A tryptophan on one strand sits among the acidic and hydrophobic residues of this site on a nuclear transport factor 2 family protein from Alphaproteobacteria. The binder was a nanobody. All structures were modelled, and the binding effects estimated from them have not been tested experimentally.

Target: MRRDAELLDAIQTYFDALYTCDLALFDRIFHPACSLFDADEGRITVDPIADYRAVIAKRVSPASRGQDREDDIILIDWLSEKAATVKVRLRIHANIFIDHLCFARGEEGWRIVAKVWHLESVRA

Starting nanobody: QLQLVESGGGLVQAGGSMRLSCAASGSGRHYTMGWHRQAPGKQRELVAAIYSGKAFYDDSVKGRFTISRDNTKNTVYLQMNSLKVEDTAVYYCAREDFYPFYQTYWGQGTQVTVSS

In silico complex, binder last:
């Protein structure tokens, strides 16, 4: 599979994991050492991936509510053949999030090693 | 424990102004406060929301409505100017948590009636 196609498949897996809250997809796409960060409320908040996994396990998924998907790839910024920062936008319920996803490709494929997120807008 | 208490609704003539208030109890992070409205026979729709000092509006109310928050009173306001008959609805205050879990808390609603 071409490099571009593998990364695009990985990004799609990320979108699907959040839309469905499917833990198998989640575990496939997130590296165990990943952390999530945001600064929306003026302080840096850090969530290790294990804590976020517990959130996803209990979250009511957008899929269960039949919500329309609004997933967009805004930018793929290649660091090397095995590392890229991907900027995406996605809808989860009433919220439109914008993320920087740091992807790295190891022997098991592409995985997210860091995510910085921001609430961009509330869908009216 | 969480309570949302709306006030300020009533009858107003088209072109007039009205301010709704929503006193909230409770604390936390990563939630929006906002106003939804439901006209007879229609679905409840988001009117305006505020998150960390940033306001968001439905297109039908942009430029006429202003949402604001007084953190010292934990109160959210909706200033409604240039009111139109089509703004007639029950207005509901809402708190919408989005992290770690999605949960919506609703007020009881306050009627706004705009007469021609």
């Amino acid at each position: 599979m071409r490099r571009d196609a593998e990364l695009l498949d990985a990004i799609q897996t990320y979108f699907d994991a959040l839309y469905t809250c499917d833990l198998a997809l989640f575990d496939r796409i997130f590296h165990p050492a990943c952390s999530l960060f945001d600064a929306d409320e003026g302080r840096i908040t850090v969530d290790p991936i294990a804590d976020y996994r517990a959130v996803i396990a209990k979250r009511v998924s957008p899929a269960s509510r039949g919500q329309d998907r609004e997933d967009d790839i805004i930018l793929i910024d290649w660091l090397s053949e095995k590392a890229a920062t991907v900027k995406v936008r996605l809808r989860i319920h009433a919220n439109i999030f914008i993320d920087h996803l740091c992807f790295a490709r190891g022997e098991e494929g592409w995985r997210i090693v860091a995510k910085v997120w921001h609430l961009e807008s509330v869908r009216a | 424990q969480l309570q949302l208490v709306e006030s300020g609704g009533g009858l107003v003539q088209a072109g007039g102004s009205m301010r709704l208030s929503c006193a909230a109890s409770g604390s936390g992070r990563h939630y929006t406060m906002g106003w939804h409205r439901q006209a007879p026979g229609k679905q409840r729709e988001l009117v305006a929301a505020i998150y960390s000092g940033k306001a968001f509006y439905d297109d039908s109310v942009k430029g006429r409505f202003t949402i604001s928050r007084d953190n010292t009173k934990n109160t959210v306001y909706l200033q409604m100017n240039s009111l139109k008959v089509e703004d007639t609805a029950v207005y509901y205050c809402a708190r919408e948590d989005f992290y770690p879990f999605y949960q919506t808390y609703w007020g009881q609603g306050t009627q706004v009636t705009v007469s021609s």

Numbering is sequential along each chain, not by an antibody scheme. Initially, the binder's CDR1 and CDR3 loops both reached that tryptophan, Trp117, while CDR2 lay against target Asp40 and the C-terminal strand. Each step edited the best nanobody so far, the template.

## Step 1: CDR1 and CDR3

The edits were Thr32 to Val, Glu96 to Ser and Phe101 to Tyr. The first two residues only grazed the target; Phe101 rested on its Val55 and Lys58. Introducing them gave tighter predicted binding, and this became the template. Val32 met target Val122, a plausible hydrophobic match, Tyr101 kept Lys58, and Ser96 made no lasting contact. No edit can take sole credit.

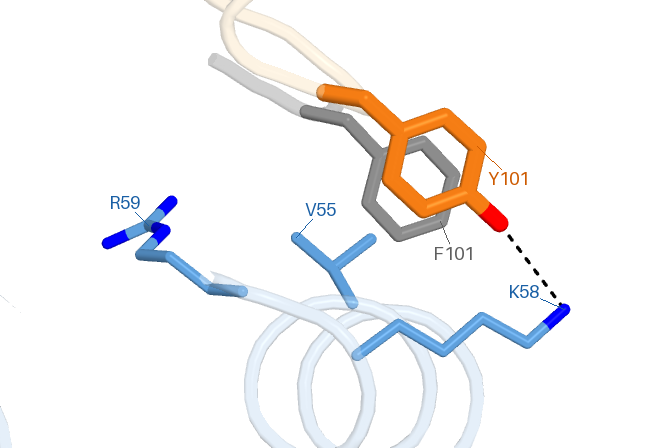
Phe101 to Tyr, with the old side chain gray, the new one orange, and target Val55, Lys58 and Arg59 blue. Each close-up shows one of several predicted models, with close polar atoms joined by dashes; some don't hold up in repeat predictions, and the text doesn't count them.

## Step 2: Three aromatics

Tyr31 to Ser, Phe98 to Ile and Tyr99 to Trp came next. On the target, Tyr31 brushed Glu41, Phe98 covered Phe97, Trp117 and Leu119, and Tyr99 hydrogen-bonded to Asp47. The variant showed essentially unchanged predicted binding, so the template stayed. Ile98 lost Trp117 and Trp99 lacked the hydrogen bond, perhaps offset by new packing elsewhere.

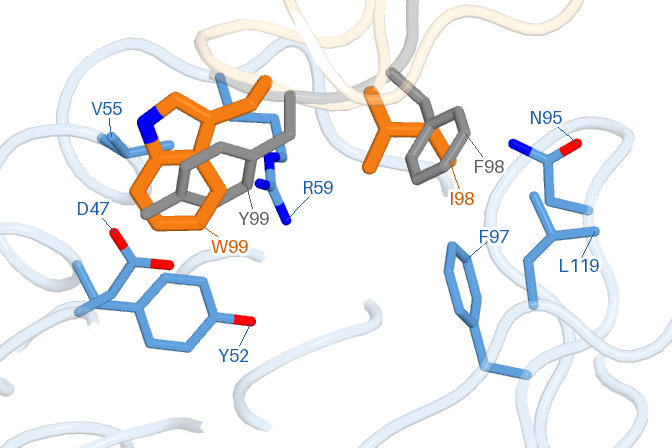
Phe98 to Ile and Tyr99 to Trp, with target Asp47, Tyr52, Phe97 and Leu119.

## Step 3: Two tyrosines

The edits were Tyr51 to Phe and Tyr102 to Lys. Tyr51 hydrogen-bonded to target Asp40; Tyr102 lay against target Arg59, Ile92 and His93. The modelled complex seemed far more loosely bound. The binder could not be placed reliably, possibly because phenylalanine lacks the bonding hydroxyl and lysine brings positive charge toward Arg59.

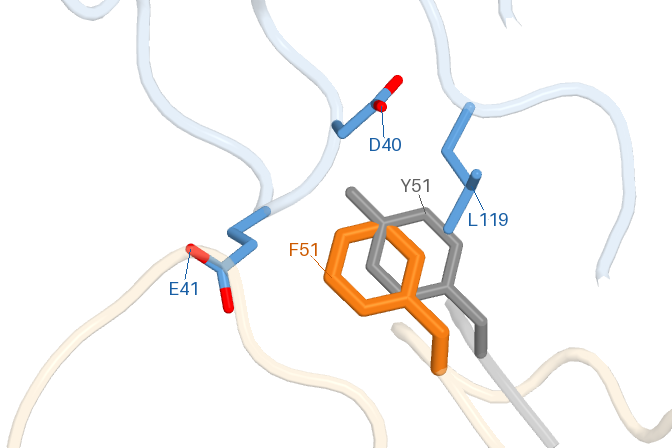
Tyr51 to Phe, with target Asp40, Glu41 and Leu119.

## Step 4: CDR2 and CDR3

Gly53 to Asp and Ser96 to Leu, at positions without stable contacts, accompanied Tyr99 to Trp, at the residue bonded to target Asp47. Together they disfavored predicted binding. Trp99 kept the packing without that bond, and binder Tyr51 lost its bond to target Asp40. Asp53 found no partner, but its charge may have unsettled CDR2 near an acidic loop.

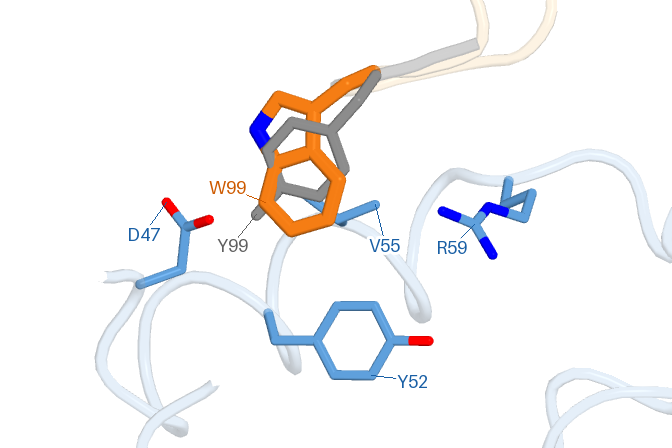
Tyr99 to Trp, with target Asp47, Tyr52 and Val55.

## Step 5: Branched side chains

This step combined Arg29 to Thr, His30 to Val and Tyr102 to Thr. On the target, Arg29 salt-bridged Asp47, His30 hydrogen-bonded to Asp38, and Tyr102 contacted Arg59, Ile92 and His93. The edits rendered the modelled binder far less sticky. No dependable arrangement emerged; these short side chains probably could not reach the old partners.

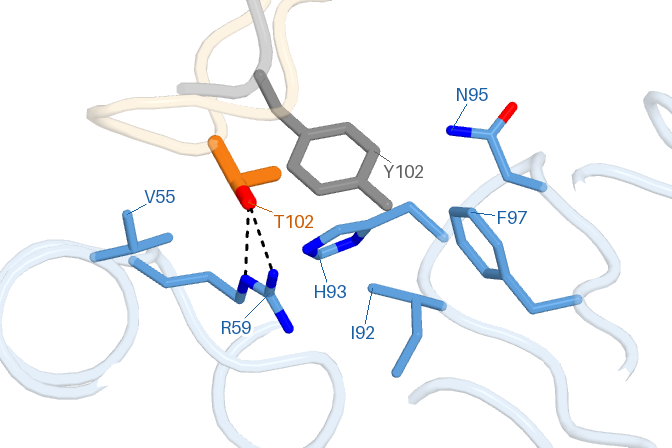
Tyr102 to Thr, with target Arg59, Ile92 and His93.

## Step 6: All three loops

Arg29 to Tyr, Phe56 to His and Phe98 to Ser changed residues touching, respectively, target Asp47, the Glu120 to Val122 stretch, and the patch around Trp117. Predicted affinity was far below the template's. The binding geometry was uncertain, though giving up both a salt bridge and hydrophobic cover is a plausible cause.

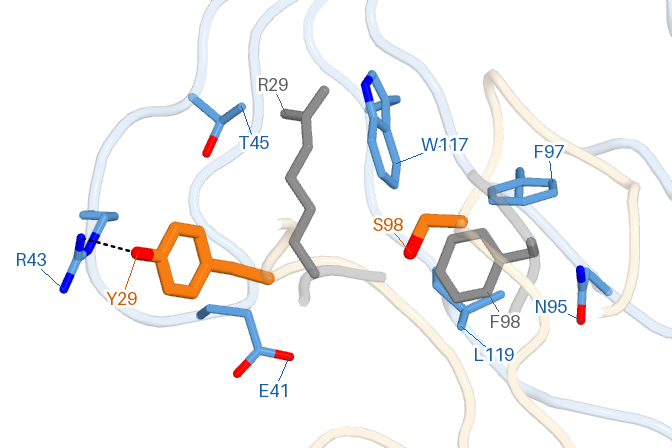
Phe98 to Ser and Arg29 to Tyr, with target Glu41, Arg43, Phe97 and Trp117.

## Step 7: Positions 54 and 99

Lys54 to Arg joined Tyr99 to Trp. Lys54 hydrogen-bonded to the target's Glu120 backbone, and Tyr99 to its Asp47. Introducing both tightened predicted binding, giving a new template. Arg54 bonded to target His118 and the backbones of Leu119 and Glu120, while Trp99 lay against Asp47, Tyr52 and Val55. Earlier Trp99 variants had brought no gain, so arginine's several donors may have mattered, though neither edit was tested alone.

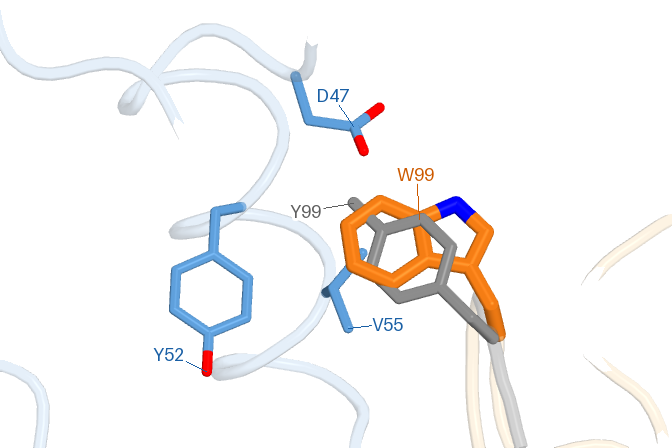
Tyr99 to Trp, beside target Asp47, Tyr52 and Val55.

## Step 8: CDR1 and CDR2

The edits were Arg29 to Tyr, Arg54 to His and Phe56 to Tyr. Arg29 paired with target Asp47; the others held the C-terminal strand. The variant showed greatly reduced predicted binding. Tyr29 bonded to target Arg43 and Tyr56 to the Glu120 backbone, but His54 disengaged. The new bonds apparently could not replace those of the arginines.

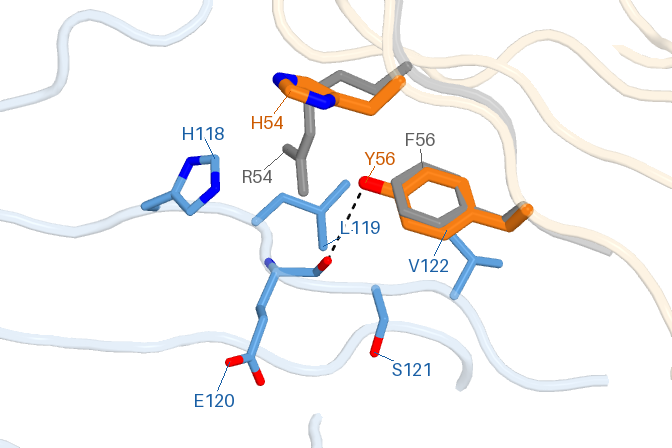
Phe56 to Tyr and Arg54 to His, with target His118 through Val122.

## Step 9: Positions 32, 96 and 98

Val32 to Thr, Ser96 to Gly and Phe98 to Trp followed. Val32 touched target Val122, Ser96 had no partner, and Phe98 covered the Trp117 patch. The modelled complex seemed more loosely bound. Trp98 added target Asn95, but Thr32 only skimmed Val122, and glycine may have made CDR3 too flexible.

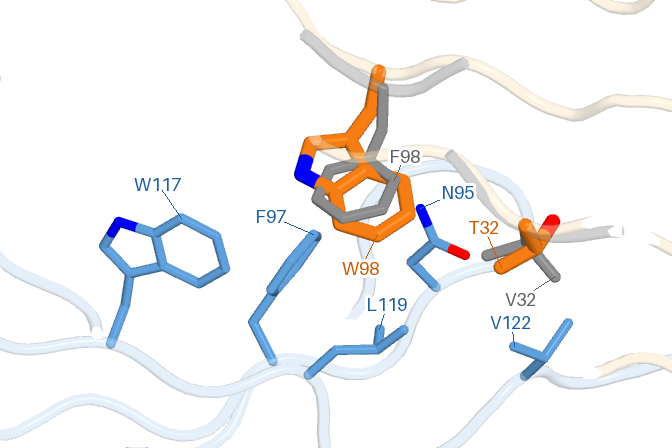
Phe98 to Trp and Val32 to Thr, with target Asn95, Phe97, Trp117 and Val122.

## Step 10: Positions 31, 96 and 98

The edits were Tyr31 to Ser, Ser96 to Leu and Phe98 to Ile. Only Phe98 had substantial contacts, with target Phe97, Trp117 and Leu119. The combination favored predicted binding and became the template. Ile98 kept just Phe97, and Ser31 and Leu96 hardly met the target. However, binder His30 gained packing against target Asp38 and Thr45, and Trp99 against Leu36, suggesting that the loops had settled differently.

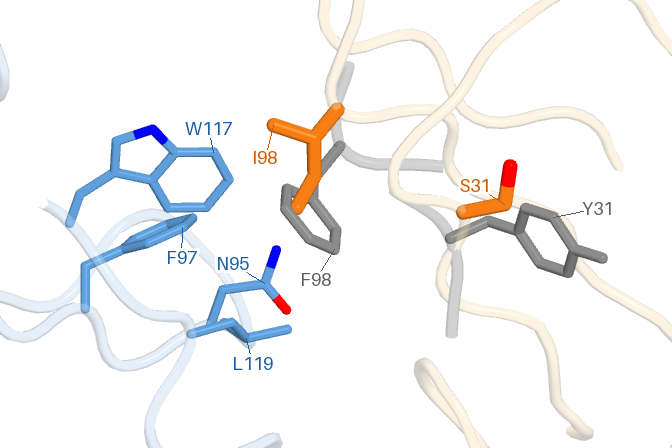
Phe98 to Ile and Tyr31 to Ser, with target Phe97, Trp117 and Leu119.

## Step 11: Positions 55, 98 and 101

Ala55 to Gly came with Ile98 to Phe and Tyr101 to Pro. Ala55 had no partner, Ile98 touched target Phe97, and Tyr101 leaned on the target helix at Ala54 and Lys58. These rendered the modelled binder far less sticky. Phe98 regained its patch, but Pro101 left the helix and binder His30 lost contacts, which probably outweighed the gains.

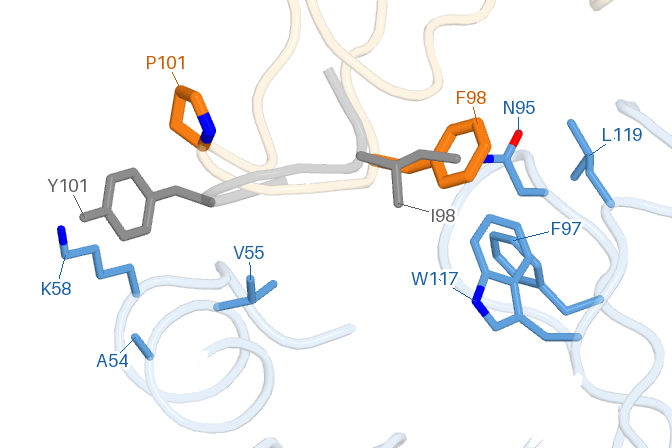
Ile98 to Phe and Tyr101 to Pro, with target Ala54, Lys58, Phe97 and Trp117.

## Step 12: Neighbors in CDR2

Tyr51 to Val and Ser52 to Asp replaced residues hydrogen-bonded to target Asp40, at its side chain and backbone respectively. Predicted affinity was far lower than the template's. Val51 still touched target Leu119, but both bonds vanished, and Asp52 sat near Asp40 and Glu41, where repulsion is likely.

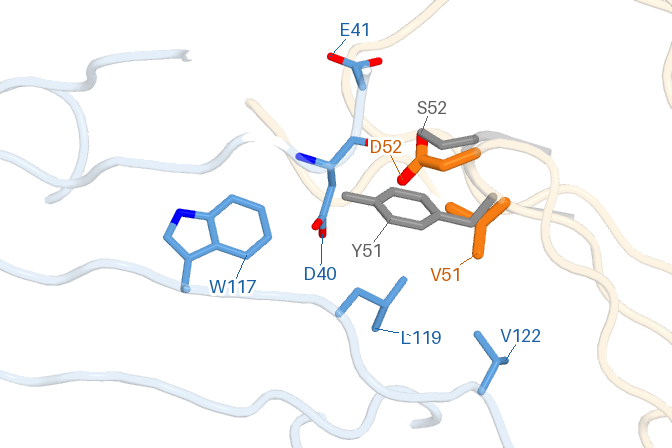
Tyr51 to Val and Ser52 to Asp, with target Asp40, Glu41 and Leu119.

## Step 13: Positions 56, 58 and 96

The edits were Phe56 to Tyr, Asp58 to Ile and Leu96 to Met. Phe56 rested on target Ser121 and Val122; the others brushed Ala124 and Asn95. Introducing them gave much looser predicted binding. Tyr56 kept its partners, Ile58 and Met96 had none, and binder His30 and Trp99 lost the packing gained in step 10. The local contacts hardly explain so large a drop.

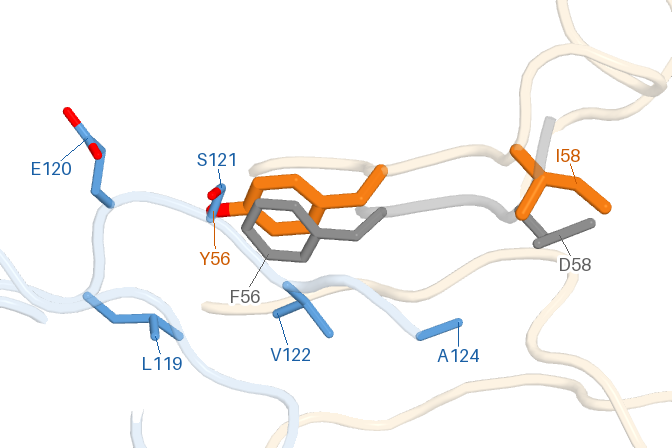
Phe56 to Tyr and Asp58 to Ile, with target Ser121, Val122 and Ala124.

## Step 14: Positions 30, 58 and 101

His30 to Ile, Asp58 to Ser and Tyr101 to Lys changed residues that, respectively, bonded to target Asp38, grazed Ala124 and leaned on Lys58. The variant showed sharply reduced predicted binding, with no trustworthy placement. Isoleucine cannot make histidine's hydrogen bond, and the new lysine may have been repelled by target Lys58.

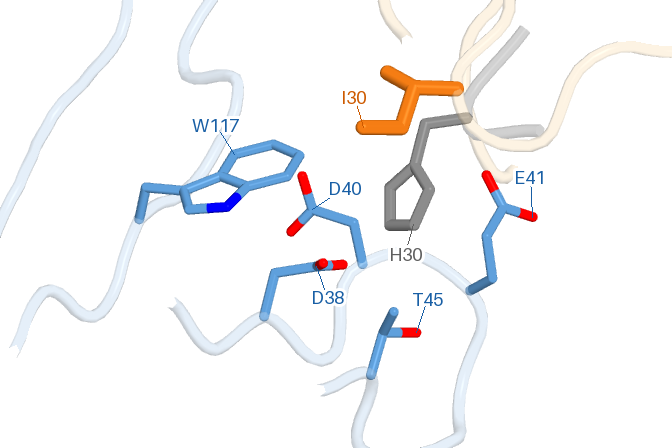
His30 to Ile, with target Asp38, Glu41, Thr45 and Trp117.

## Step 15: Within CDR3

The edits were Leu96 to Val, Tyr101 to Phe and Tyr102 to Ile. On the target, Leu96 skimmed Asn95, Tyr101 touched the helix, and Tyr102 hydrogen-bonded to Asn95 and the Ile92 backbone. The modelled complex seemed far more loosely bound. Phe101 and Ile102 still packed, but both bonds and some of binder Trp99's contacts went, suggesting that hydrophobic contact alone was insufficient here.

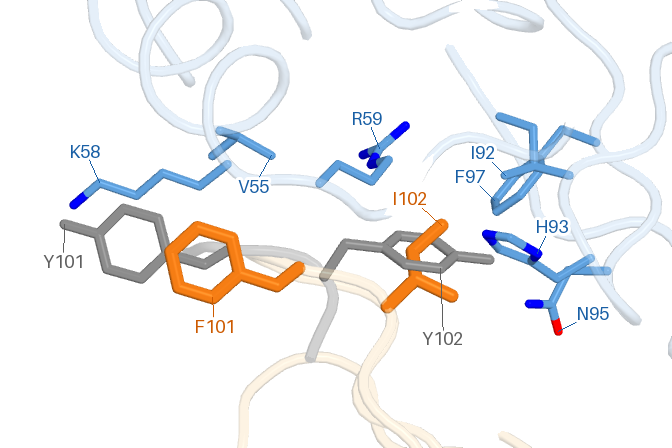
Tyr102 to Ile and Tyr101 to Phe, with target Lys58, Arg59, Ile92 and Asn95.

## Step 16: Positions 98 and 101

Ile98 to Phe and Tyr101 to Pro returned without the glycine, again replacing residues against target Phe97 and the helix. The pair strongly disfavored predicted binding, so step 11's loss had not required Gly55. Phe98 spread over its patch while Pro101 held nothing. Since earlier templates carried Phe98, proline is the likelier cause.

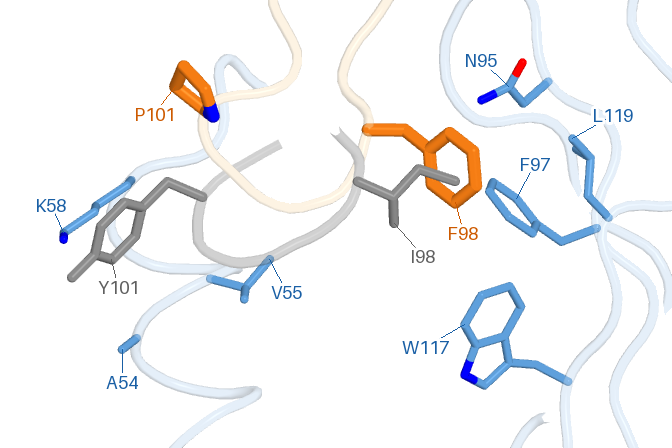
Ile98 to Phe and Tyr101 to Pro, beside target Ala54, Lys58, Phe97 and Leu119.

## Step 17: Positions 98, 100 and 101

Ile98 to Phe now accompanied Pro100 to Ser and Tyr101 to Ala. Ile98 touched target Phe97, and Pro100 brushed the helix on which Tyr101 rested. The edits rendered the modelled binder less sticky. The backbones of Phe98 and Ala101 bonded to target Arg59 and Val60, respectively, perhaps partly compensating for the missing ring.

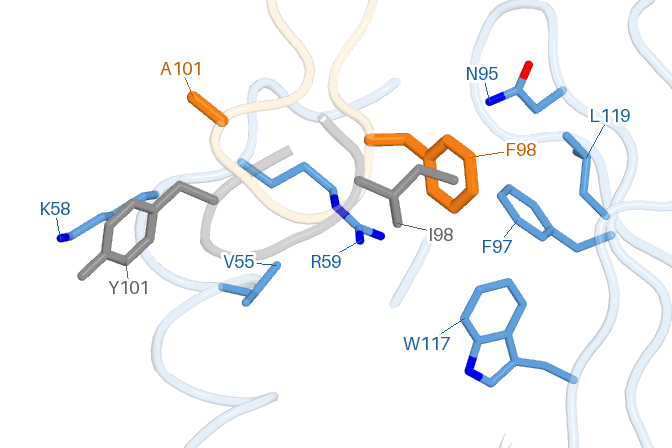
Ile98 to Phe and Tyr101 to Ala, with target Lys58, Arg59, Phe97 and Trp117.

## Step 18: Positions 30, 98 and 101

His30 to Phe joined Ile98 to Phe and Tyr101 to Pro, at residues contacting target Asp38, Phe97 and Lys58, respectively. Predicted affinity was far below the template's. Unlike in step 16, no credible complex formed in the model, suggesting that His30 helped anchor the binder.

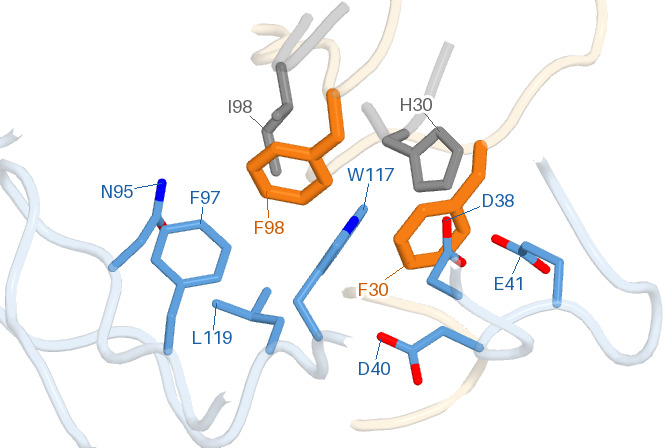
His30 to Phe and Ile98 to Phe, with target Asp38, Glu41, Phe97 and Trp117.

## Step 19: Positions 56 and 101

Phe56 to Glu and Tyr101 to Phe altered residues lying on the target's Ser121 and Val122 and on its helix. Introducing them gave far looser predicted binding and left the binder's position unresolved. Phe101 had docked in other designs, so a charge against target Val122 is the stronger suspect.

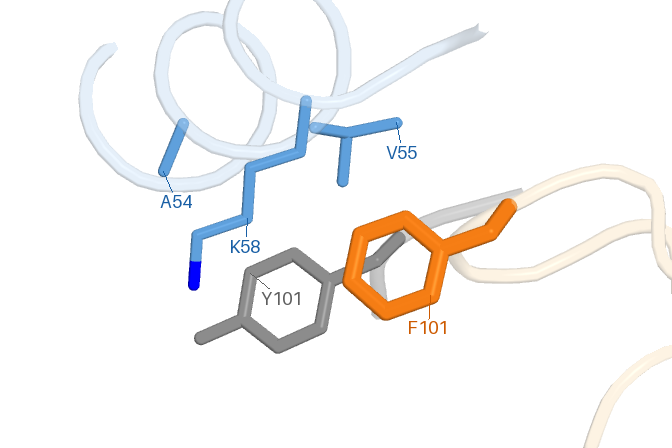
Tyr101 to Phe, with target Ala54, Val55 and Lys58.

## What this target wants

The best design came from step 10 and was predicted to bind far better than the start. It carried Ser31, Val32, Arg54, Leu96, Ile98, Trp99 and Tyr101.

Final nanobody: QLQLVESGGGLVQAGGSMRLSCAASGSGRHSVMGWHRQAPGKQRELVAAIYSGRAFYDDSVKGRFTISRDNTKNTVYLQMNSLKVEDTAVYYCARLDIWPYYQTYWGQGTQVTVSS

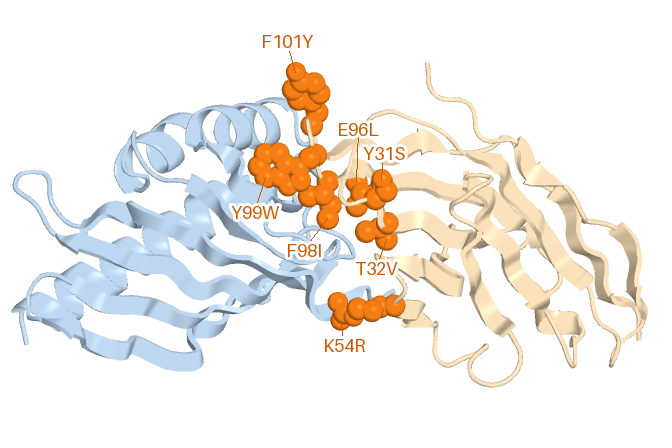
The final complex, with the target pale blue, the binder pale orange, and side chains differing from the start as orange spheres.

Because edits came in groups, preferences at single positions are inferences. Facing the target's acids, the predictions favored donors and positive charge: binder Arg29 for Asp47, His30 for Asp38, and Tyr51 and Ser52 for Asp40. Along its C-terminal strand, they favored Arg54 for hydrogen bonding and a nonpolar Phe56 ring over Val122.

In CDR3, they favored a hydrophobic residue at 98 against target Phe97, a large aromatic at 99 against Tyr52 and Val55, Tyr101 on the helix, and Tyr102 both packing and bonding around Ile92 and Asn95. They argued against acids at binder positions 52, 53 and 56, lysine at 101 or 102, proline at 101, and trading the hydrogen-bonding rings of His30, Tyr51 or Tyr102 for purely hydrophobic side chains.